# Mutations at a nanobody interface with a DUF6916 protein

The target is a DUF6916 domain-containing protein from Azospirillaceae, and the sequence used may be a single domain of it: MLTYEAAKAVEGSAFTIQAGAGPTLPLTLVEVQLGRCRTPPPGLPQPFSLYLKGTPRVMCPQGTYVLENGTLGRLEVFVVPVGDDPETGEFLYQVIFN

The starting binder is a nanobody (VHH) of 124 residues: QVQLVESGGGLVQAGDSLRVSCAGSGFLADFKSVGWFRQAPGKEREFVASIFTDGITFYADSVRGRFTISRDNAESMMYLQMNSLKPEDTAVYYCAASDASYRGRDDPDSVDYWGQGTQVTVSS

Residues are numbered sequentially along each chain, not by an antibody scheme. The site on the target comprises strand residues V30, E31, Q33, L34, Y51, K53, V82, G83, D84, D85 and L92, with loop residues G35, R36 and P86. The binder's CDR2 lies against K53, L92 and the stretch from V82 to D85, while its CDR3 covers Y51 and the stretch from V30 to R36.

None of these binders has been made or tested, so all structures and binding effects are predictions. Each round applies one mutation to the baseline, meaning the best design so far, and compares the two.

## The CDR2 turn and the CDR3 aromatic

Round 1 is G55D, in the binder's CDR2. The glycine only grazes target D84, D85 and P86. With G55D, the binder is predicted to hold the target far less firmly. No reliable bound structure emerges, so the new contacts are unknown. Aspartate would bring negative charge toward two acidic target residues, and it also adds a side chain where the turn may need glycine's small size and backbone freedom.

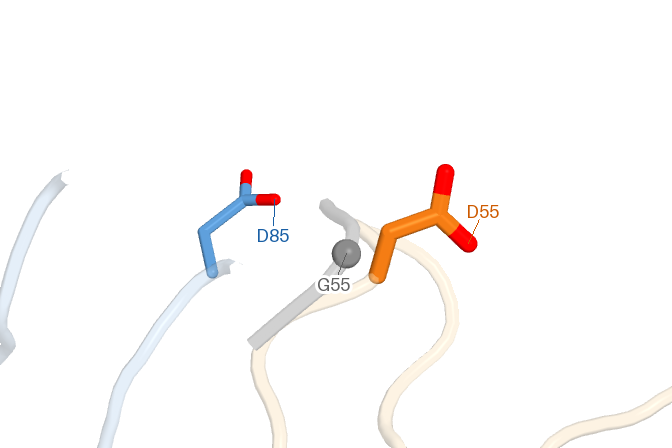
G55D beside target D85, with the old side chain in gray, the new one in orange and target residues in blue. Only one of the repeated predictions is pictured each time, with dashes for its possible hydrogen bonds; the description keeps to bonds found in a majority of the models.

Round 2 is Y102V, in CDR3. The binder's tyrosine rests against target V30, E31, Y51 and L92. The computed verdict is that the mutation strongly destabilizes binding, and the variant cannot be placed on the target with confidence. Valine is hydrophobic but short, and probably cannot span the surface that the tyrosine covers.

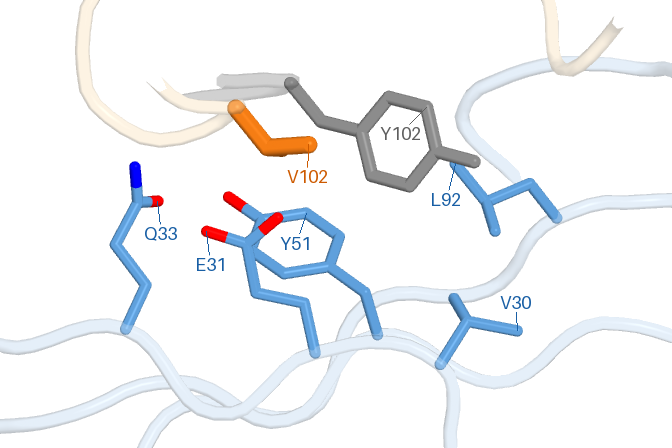
Y102V with target V30, E31, Q33, Y51 and L92.

Round 3 is Y102F, which keeps the ring that lies against those same target residues and removes only its hydroxyl. Against the baseline, the Y102F variant loses heavily on predicted affinity. Its binding mode is also uncertain. Taken with valine, this suggests that the position needs the whole tyrosine, including its polar tip. The modelled tyrosine makes no steady hydrogen bond to the target, however, so the contacts do not show why the hydroxyl matters.

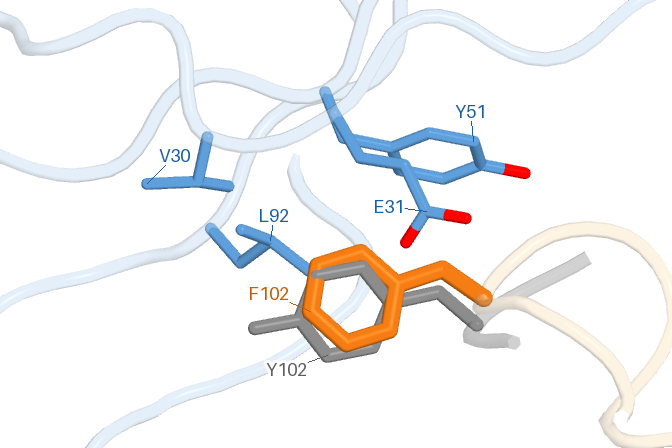
Y102F with target V30, E31, Y51 and L92.

## Contacts around target D84 and R36

Round 4 is T57E, in CDR2. The binder's threonine pairs backbone to backbone with target D84, and its side chain also hydrogen-bonds to the D84 backbone. In the prediction, the mutant performs about like the baseline, which stays in place. E57 keeps the backbone pairing, loses the side-chain bond and leans on target P86, with its charge close to that of D84. The backbone pairing may be what counts here, with the other changes small or offsetting.

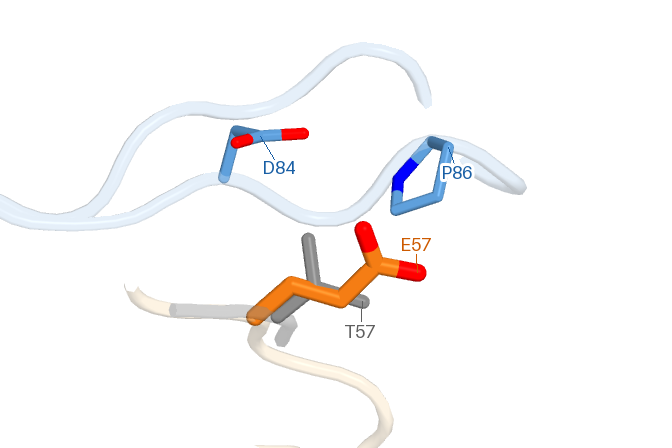
T57E with target D84 and P86.

Round 5 is I56L. This CDR2 isoleucine nestles among target K53, G83, D84, D85 and L92. Relative to the baseline, predicted binding deteriorates, clearly but less severely than with the changes at binder positions 55 and 102. The variant has no dependable bound pose. Leucine matches isoleucine in size but branches farther from the backbone, so the site probably selects for shape as well as hydrophobicity.

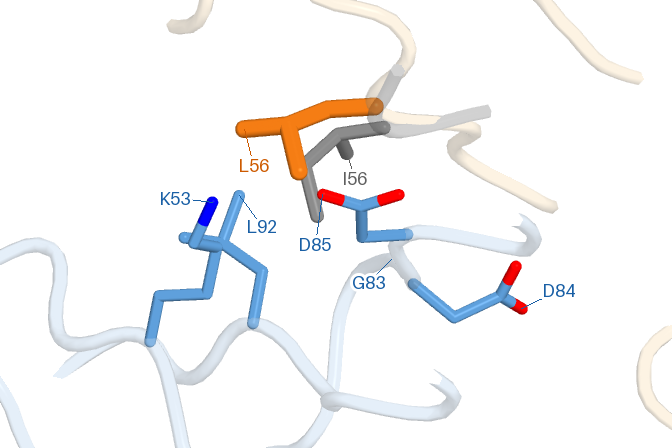
I56L with target K53, G83, D84, D85 and L92.

Round 6 is R103L, in CDR3. The binder's arginine lies along target Q33 and Y51 and hydrogen-bonds to the backbone of L34. Its own backbone bonds to target R36, whose positive charge is close to its own. The binder bearing R103L is expected to engage the target far less tightly than the baseline does, and its position on the target is unresolved. Leucine removes the like-charge pairing but cannot bond to the L34 backbone. That bond and arginine's long reach probably outweigh any repulsion.

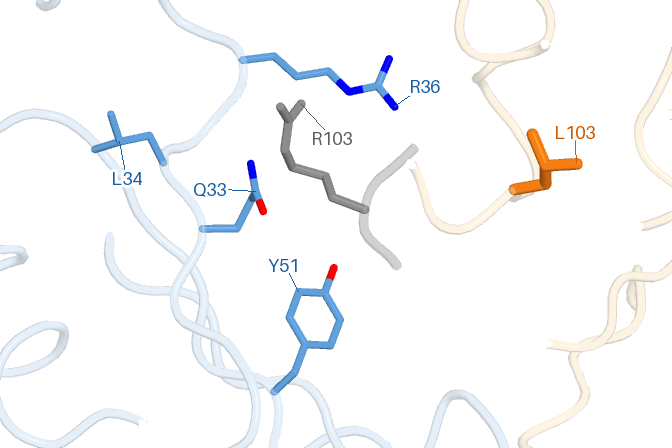
R103L, laid onto the earlier design's pose, with target Q33, L34, R36 and Y51.

Round 7 is T57N, again replacing the binder threonine that bonds to the backbone of target D84 through both its main chain and its side chain. With T57N, the modelled binder holds the target about as firmly as before, and the threonine is retained. Like glutamate, N57 preserves the backbone pairing, gives up the side-chain bond and touches target P86.

Other contacts shift as well. Binder R64 now meets target V82 and bonds to its backbone, and binder R103 trades packing on target Q33 for a bond from its own backbone. Binder D54 loses its bond to target K53, and binder F58 leaves target G83. Both substitutions at position 57 thus point to a contact carried mainly by the backbone.

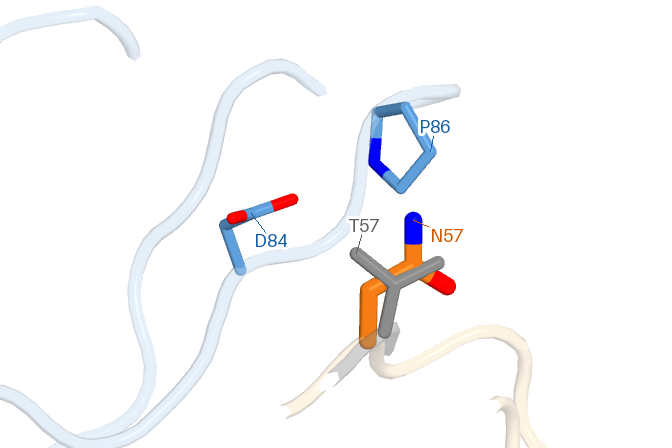
T57N with target D84 and P86.

Round 8 is G104D, at a CDR3 glycine that has no steady contact with the target. The computed verdict is that the mutation strongly stabilizes binding, and this variant becomes the baseline. Binder D104 forms a salt bridge with target R36. The gain probably comes from giving that arginine an oppositely charged partner, which may also offset the positive charge of binder R103 next door.

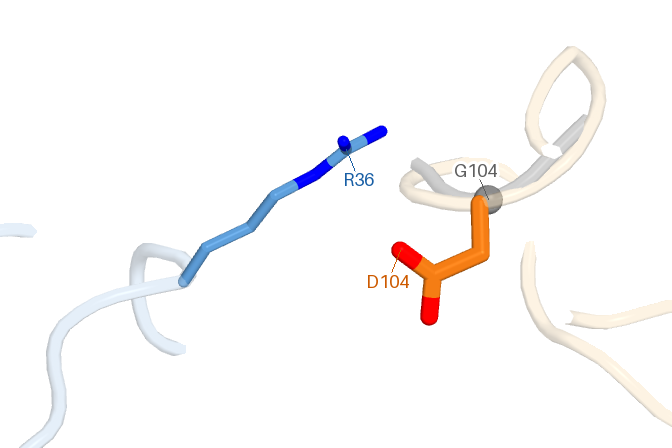
G104D with target R36.

## Polar contacts with target K53, E31 and Q33

Round 9 is D54R, made on the baseline that now carries G104D. This CDR2 aspartate hydrogen-bonds through its backbone to target K53. Against the baseline, the D54R variant loses by a wide margin on predicted affinity. No credible complex is obtained. A backbone bond could in principle survive the substitution, so that contact alone does not explain the result. A long, positive side chain may sit poorly near the lysine or disturb the CDR2 turn.

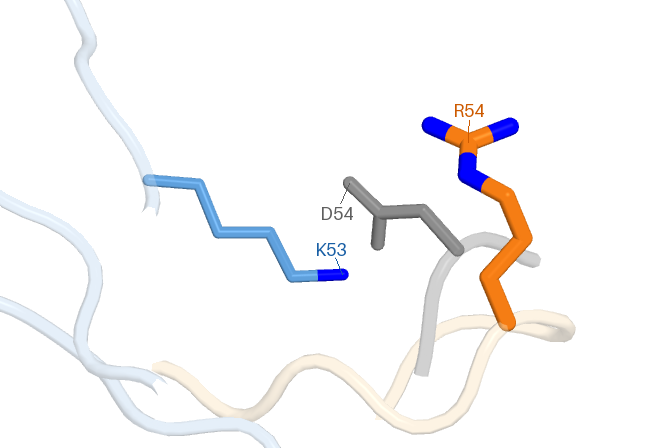
D54R with target K53.

Round 10 is S101Q, in CDR3. The binder's serine hydrogen-bonds to target E31 and Q33. In the prediction, the mutant substantially underperforms the baseline. Q101 lies against both residues and still bonds to Q33, but no longer to E31. Binder R103 gains a bond from its backbone to target Q33 and is no longer near the like charge of target R38. The lost bond may contribute, and the larger side chain may also keep the loop from seating as it did.

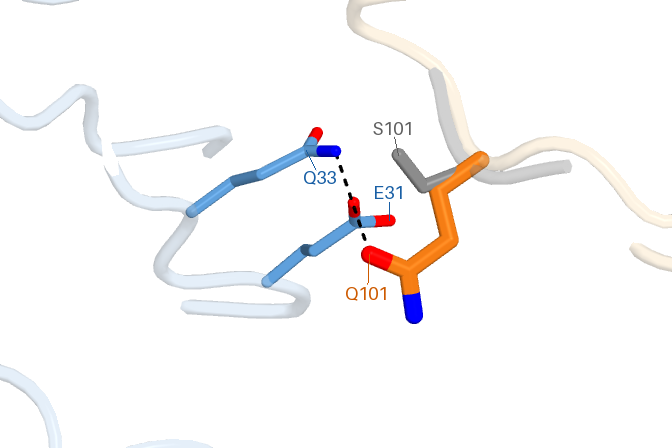
S101Q with target E31 and Q33.

Round 11 is D54E, which keeps the charge but lengthens the binder residue whose backbone bonds to target K53. Relative to the baseline, computed binding deteriorates sharply, and the variant does not settle into a trustworthy pose. Charge alone therefore cannot account for the preference at position 54. Both arginine and glutamate are longer than aspartate, whose compact side chain may help shape the turn, although the target contacts do not establish this.

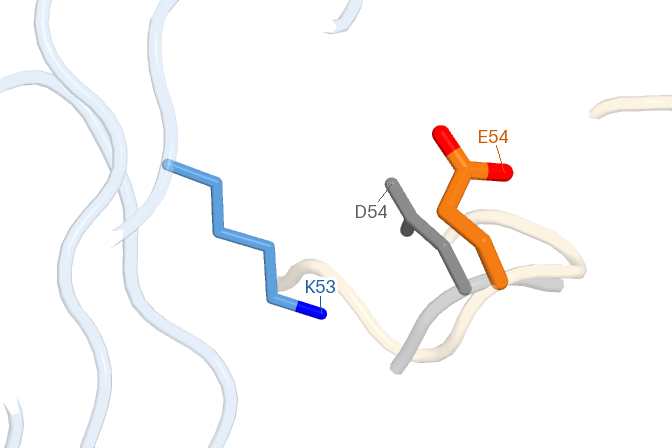
D54E with target K53.

## The CDR3 loop at target R36 and the glycine of CDR2

Round 12 is D104N, which swaps the binder aspartate paired with target R36 for an amide of similar size. The binder bearing D104N is predicted to engage the target much less tightly than the baseline does. Its bound arrangement is uncertain. Asparagine cannot form a salt bridge, and the preference for aspartate over both asparagine and glycine suggests that negative charge is the useful feature.

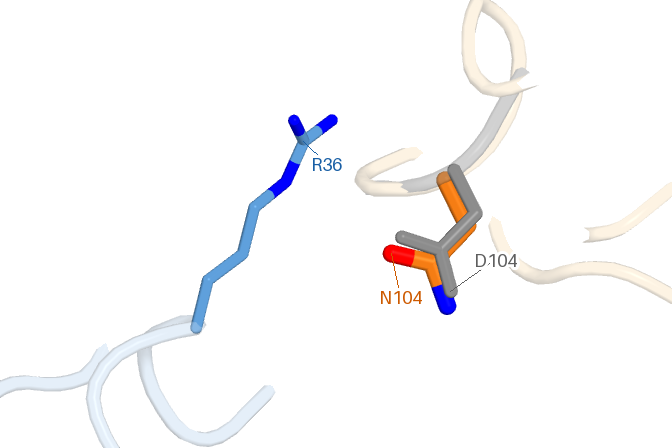
D104N with target R36.

Round 13 repeats R103L, now with D104 beside it. In this baseline, binder R103 lies against target Q33 and R36, keeps its hydrogen bonds with L34 and R36, and sits near the positive charges of R36 and R38. With R103L, the binder is again expected to hold the target far less firmly. Once more there is no reliable structure. The neighboring salt bridge apparently cannot replace what the arginine side chain provides.

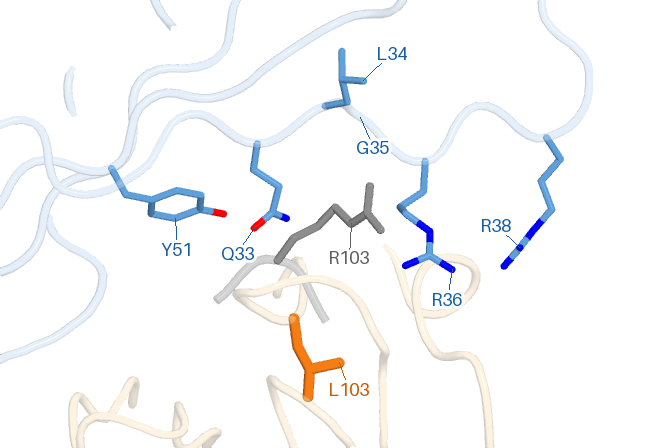
R103L with target Q33, L34, G35, R36, R38 and Y51.

Round 14 is G55L, placing an uncharged side chain where the binder's glycine brushes target D84, D85 and P86. The computed verdict is strongly destabilizing for binding, with no well-defined complex. Since leucine fares poorly as aspartate did, charge repulsion cannot be the whole explanation. A lack of room, or a backbone conformation that favors glycine, would fit both results.

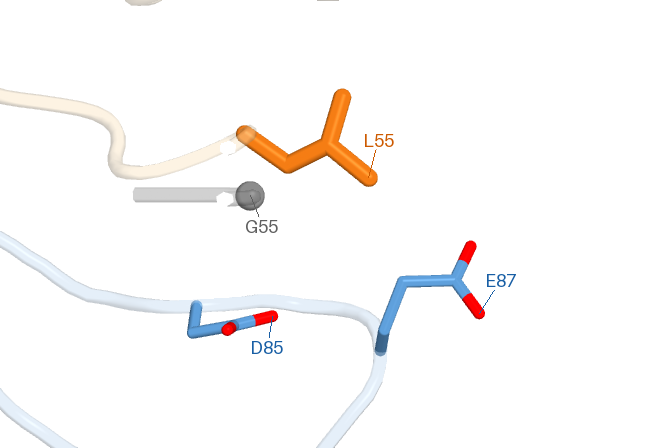
G55L with target D85 and E87.

Round 15 repeats G55D on the baseline carrying G104D, where the glycine still makes only light contact with target D84, D85 and P86. Against that baseline, the variant loses heavily on predicted affinity and again lacks a convincing pose. The added salt bridge in CDR3 does not appear to relax the demands on the CDR2 turn.

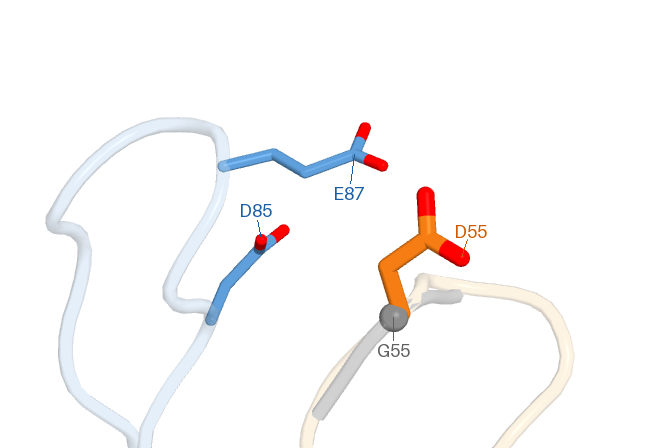
G55D with target D85 and E87.

Round 16 is R103I, replacing the binder arginine that rests on target Q33 and R36 and bonds to the L34 backbone. The modelled mutant falls well short of the baseline, and its placement remains undetermined. Isoleucine, like leucine, is shorter than arginine and has no side-chain hydrogen-bond donor. The agreement between them suggests that hydrophobic bulk is not enough here.

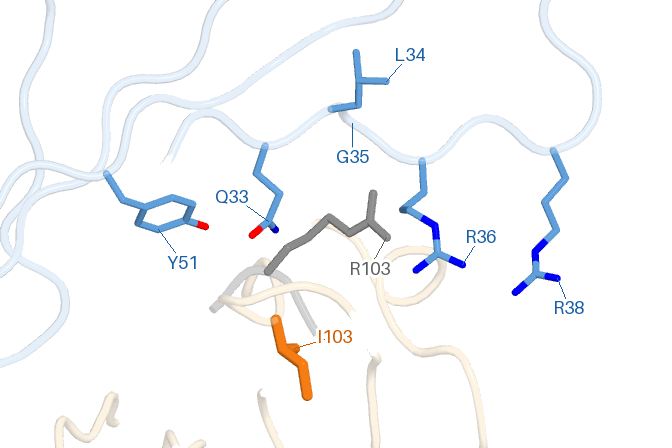
R103I with target Q33, L34, G35, R36, R38 and Y51.

Round 17 is D106L. In the baseline, this CDR3 aspartate also forms a salt bridge with target R36. Relative to the baseline, predicted binding deteriorates greatly, and no secure binding mode is found. Leucine removes the charge and puts a nonpolar group beside the target's arginine. R36 appears to be best served by both binder aspartates together, though a change in loop shape could also contribute.

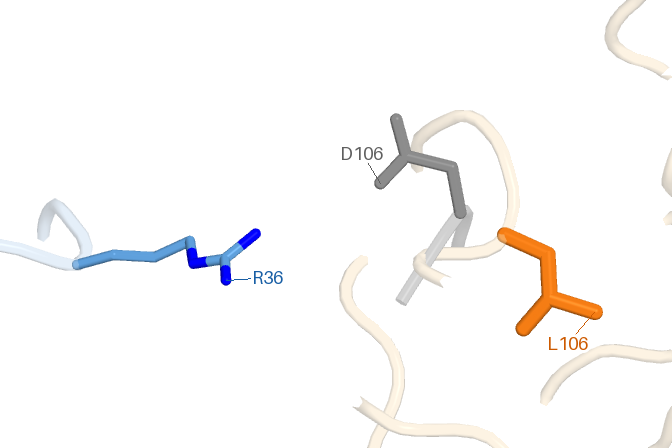
D106L with target R36.

Round 18 is D104P, at the other binder aspartate paired with target R36. The binder bearing D104P is expected to engage the target far less tightly than the baseline does. The prediction gives no firm pose. Like glycine and asparagine, proline lacks the charge for a salt bridge, and its ring may additionally constrain the CDR3 backbone.

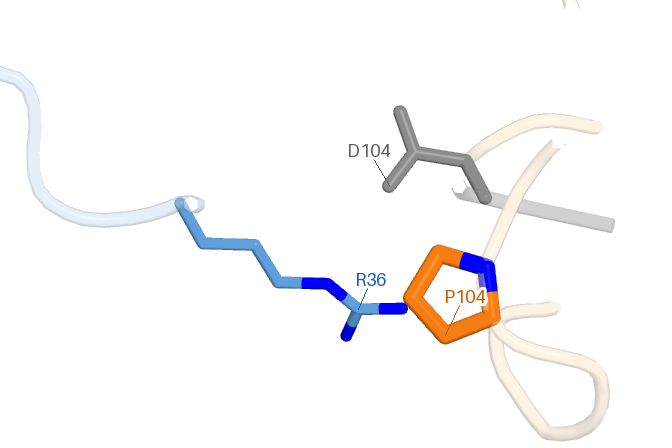
D104P, laid onto the earlier design's pose, with target R36.

## CDR1 at target E31

Round 19 is K32R, in CDR1, where the binder's lysine forms a salt bridge with target E31. With K32R, the binder is predicted to hold the target more firmly, a clear gain though smaller than that from G104D, and the variant becomes the baseline. R32 keeps the salt bridge. Elsewhere, binder T57 comes against target P86, and binder S101 loses its bond to target E31. Arginine's broad, flat charged group may pair with the glutamate better than lysine does, but the contacts alone do not settle the cause.

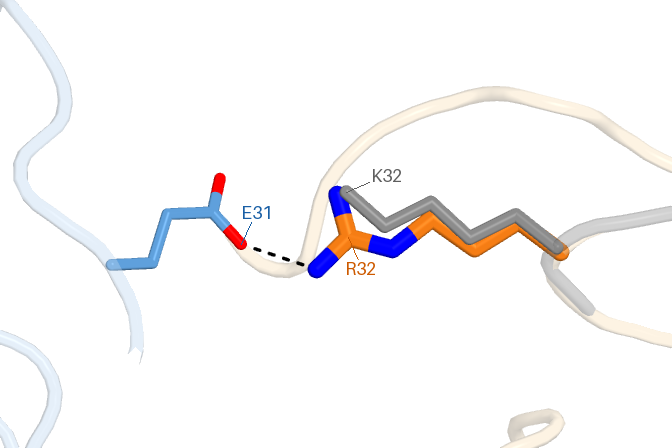
K32R with target E31.

## The resulting complex

The best design carries G104D and K32R: QVQLVESGGGLVQAGDSLRVSCAGSGFLADFRSVGWFRQAPGKEREFVASIFTDGITFYADSVRGRFTISRDNAESMMYLQMNSLKPEDTAVYYCAASDASYRDRDDPDSVDYWGQGTQVTVSS

Its predicted binding is far better than that of the starting nanobody, and the modelled interface is of moderate confidence.

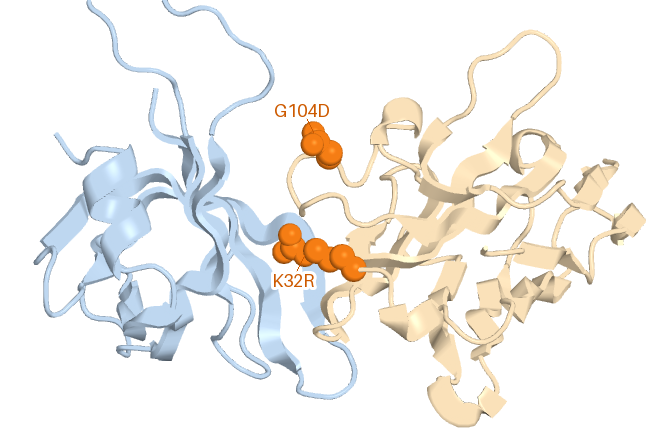
The whole final complex, with the target in pale blue, the binder in pale orange and the side chains that differ from the start as orange spheres.

## What the target asks of a binder

The predictions favor complementary charge at two places. Target R36 is best met by aspartates at binder positions 104 and 106, and target E31 by arginine rather than lysine at position 32. Between these, the predictions favor tyrosine at 102, against target E31, Y51 and L92, and arginine at 103, which reaches the L34 backbone despite the positive charge nearby. Serine is preferred to glutamine at 101, even though it has no steady target contact in the final model.

In CDR2, the predictions favor aspartate at 54, glycine at 55 and isoleucine at 56. Binder F58 also rests on target V82, G83 and L92, but was not varied. Position 57 is the tolerant one, accepting threonine, glutamate or asparagine while its backbone stays paired with target D84.

The changes to avoid, on these predictions, are uncharged residues at 104 or 106, aliphatic residues at 103, longer side chains at 54 or 101, and added bulk at 55. Similar chemistry is no guarantee of a fit, since Y102F, I56L, D54E and D104N all weaken computed binding.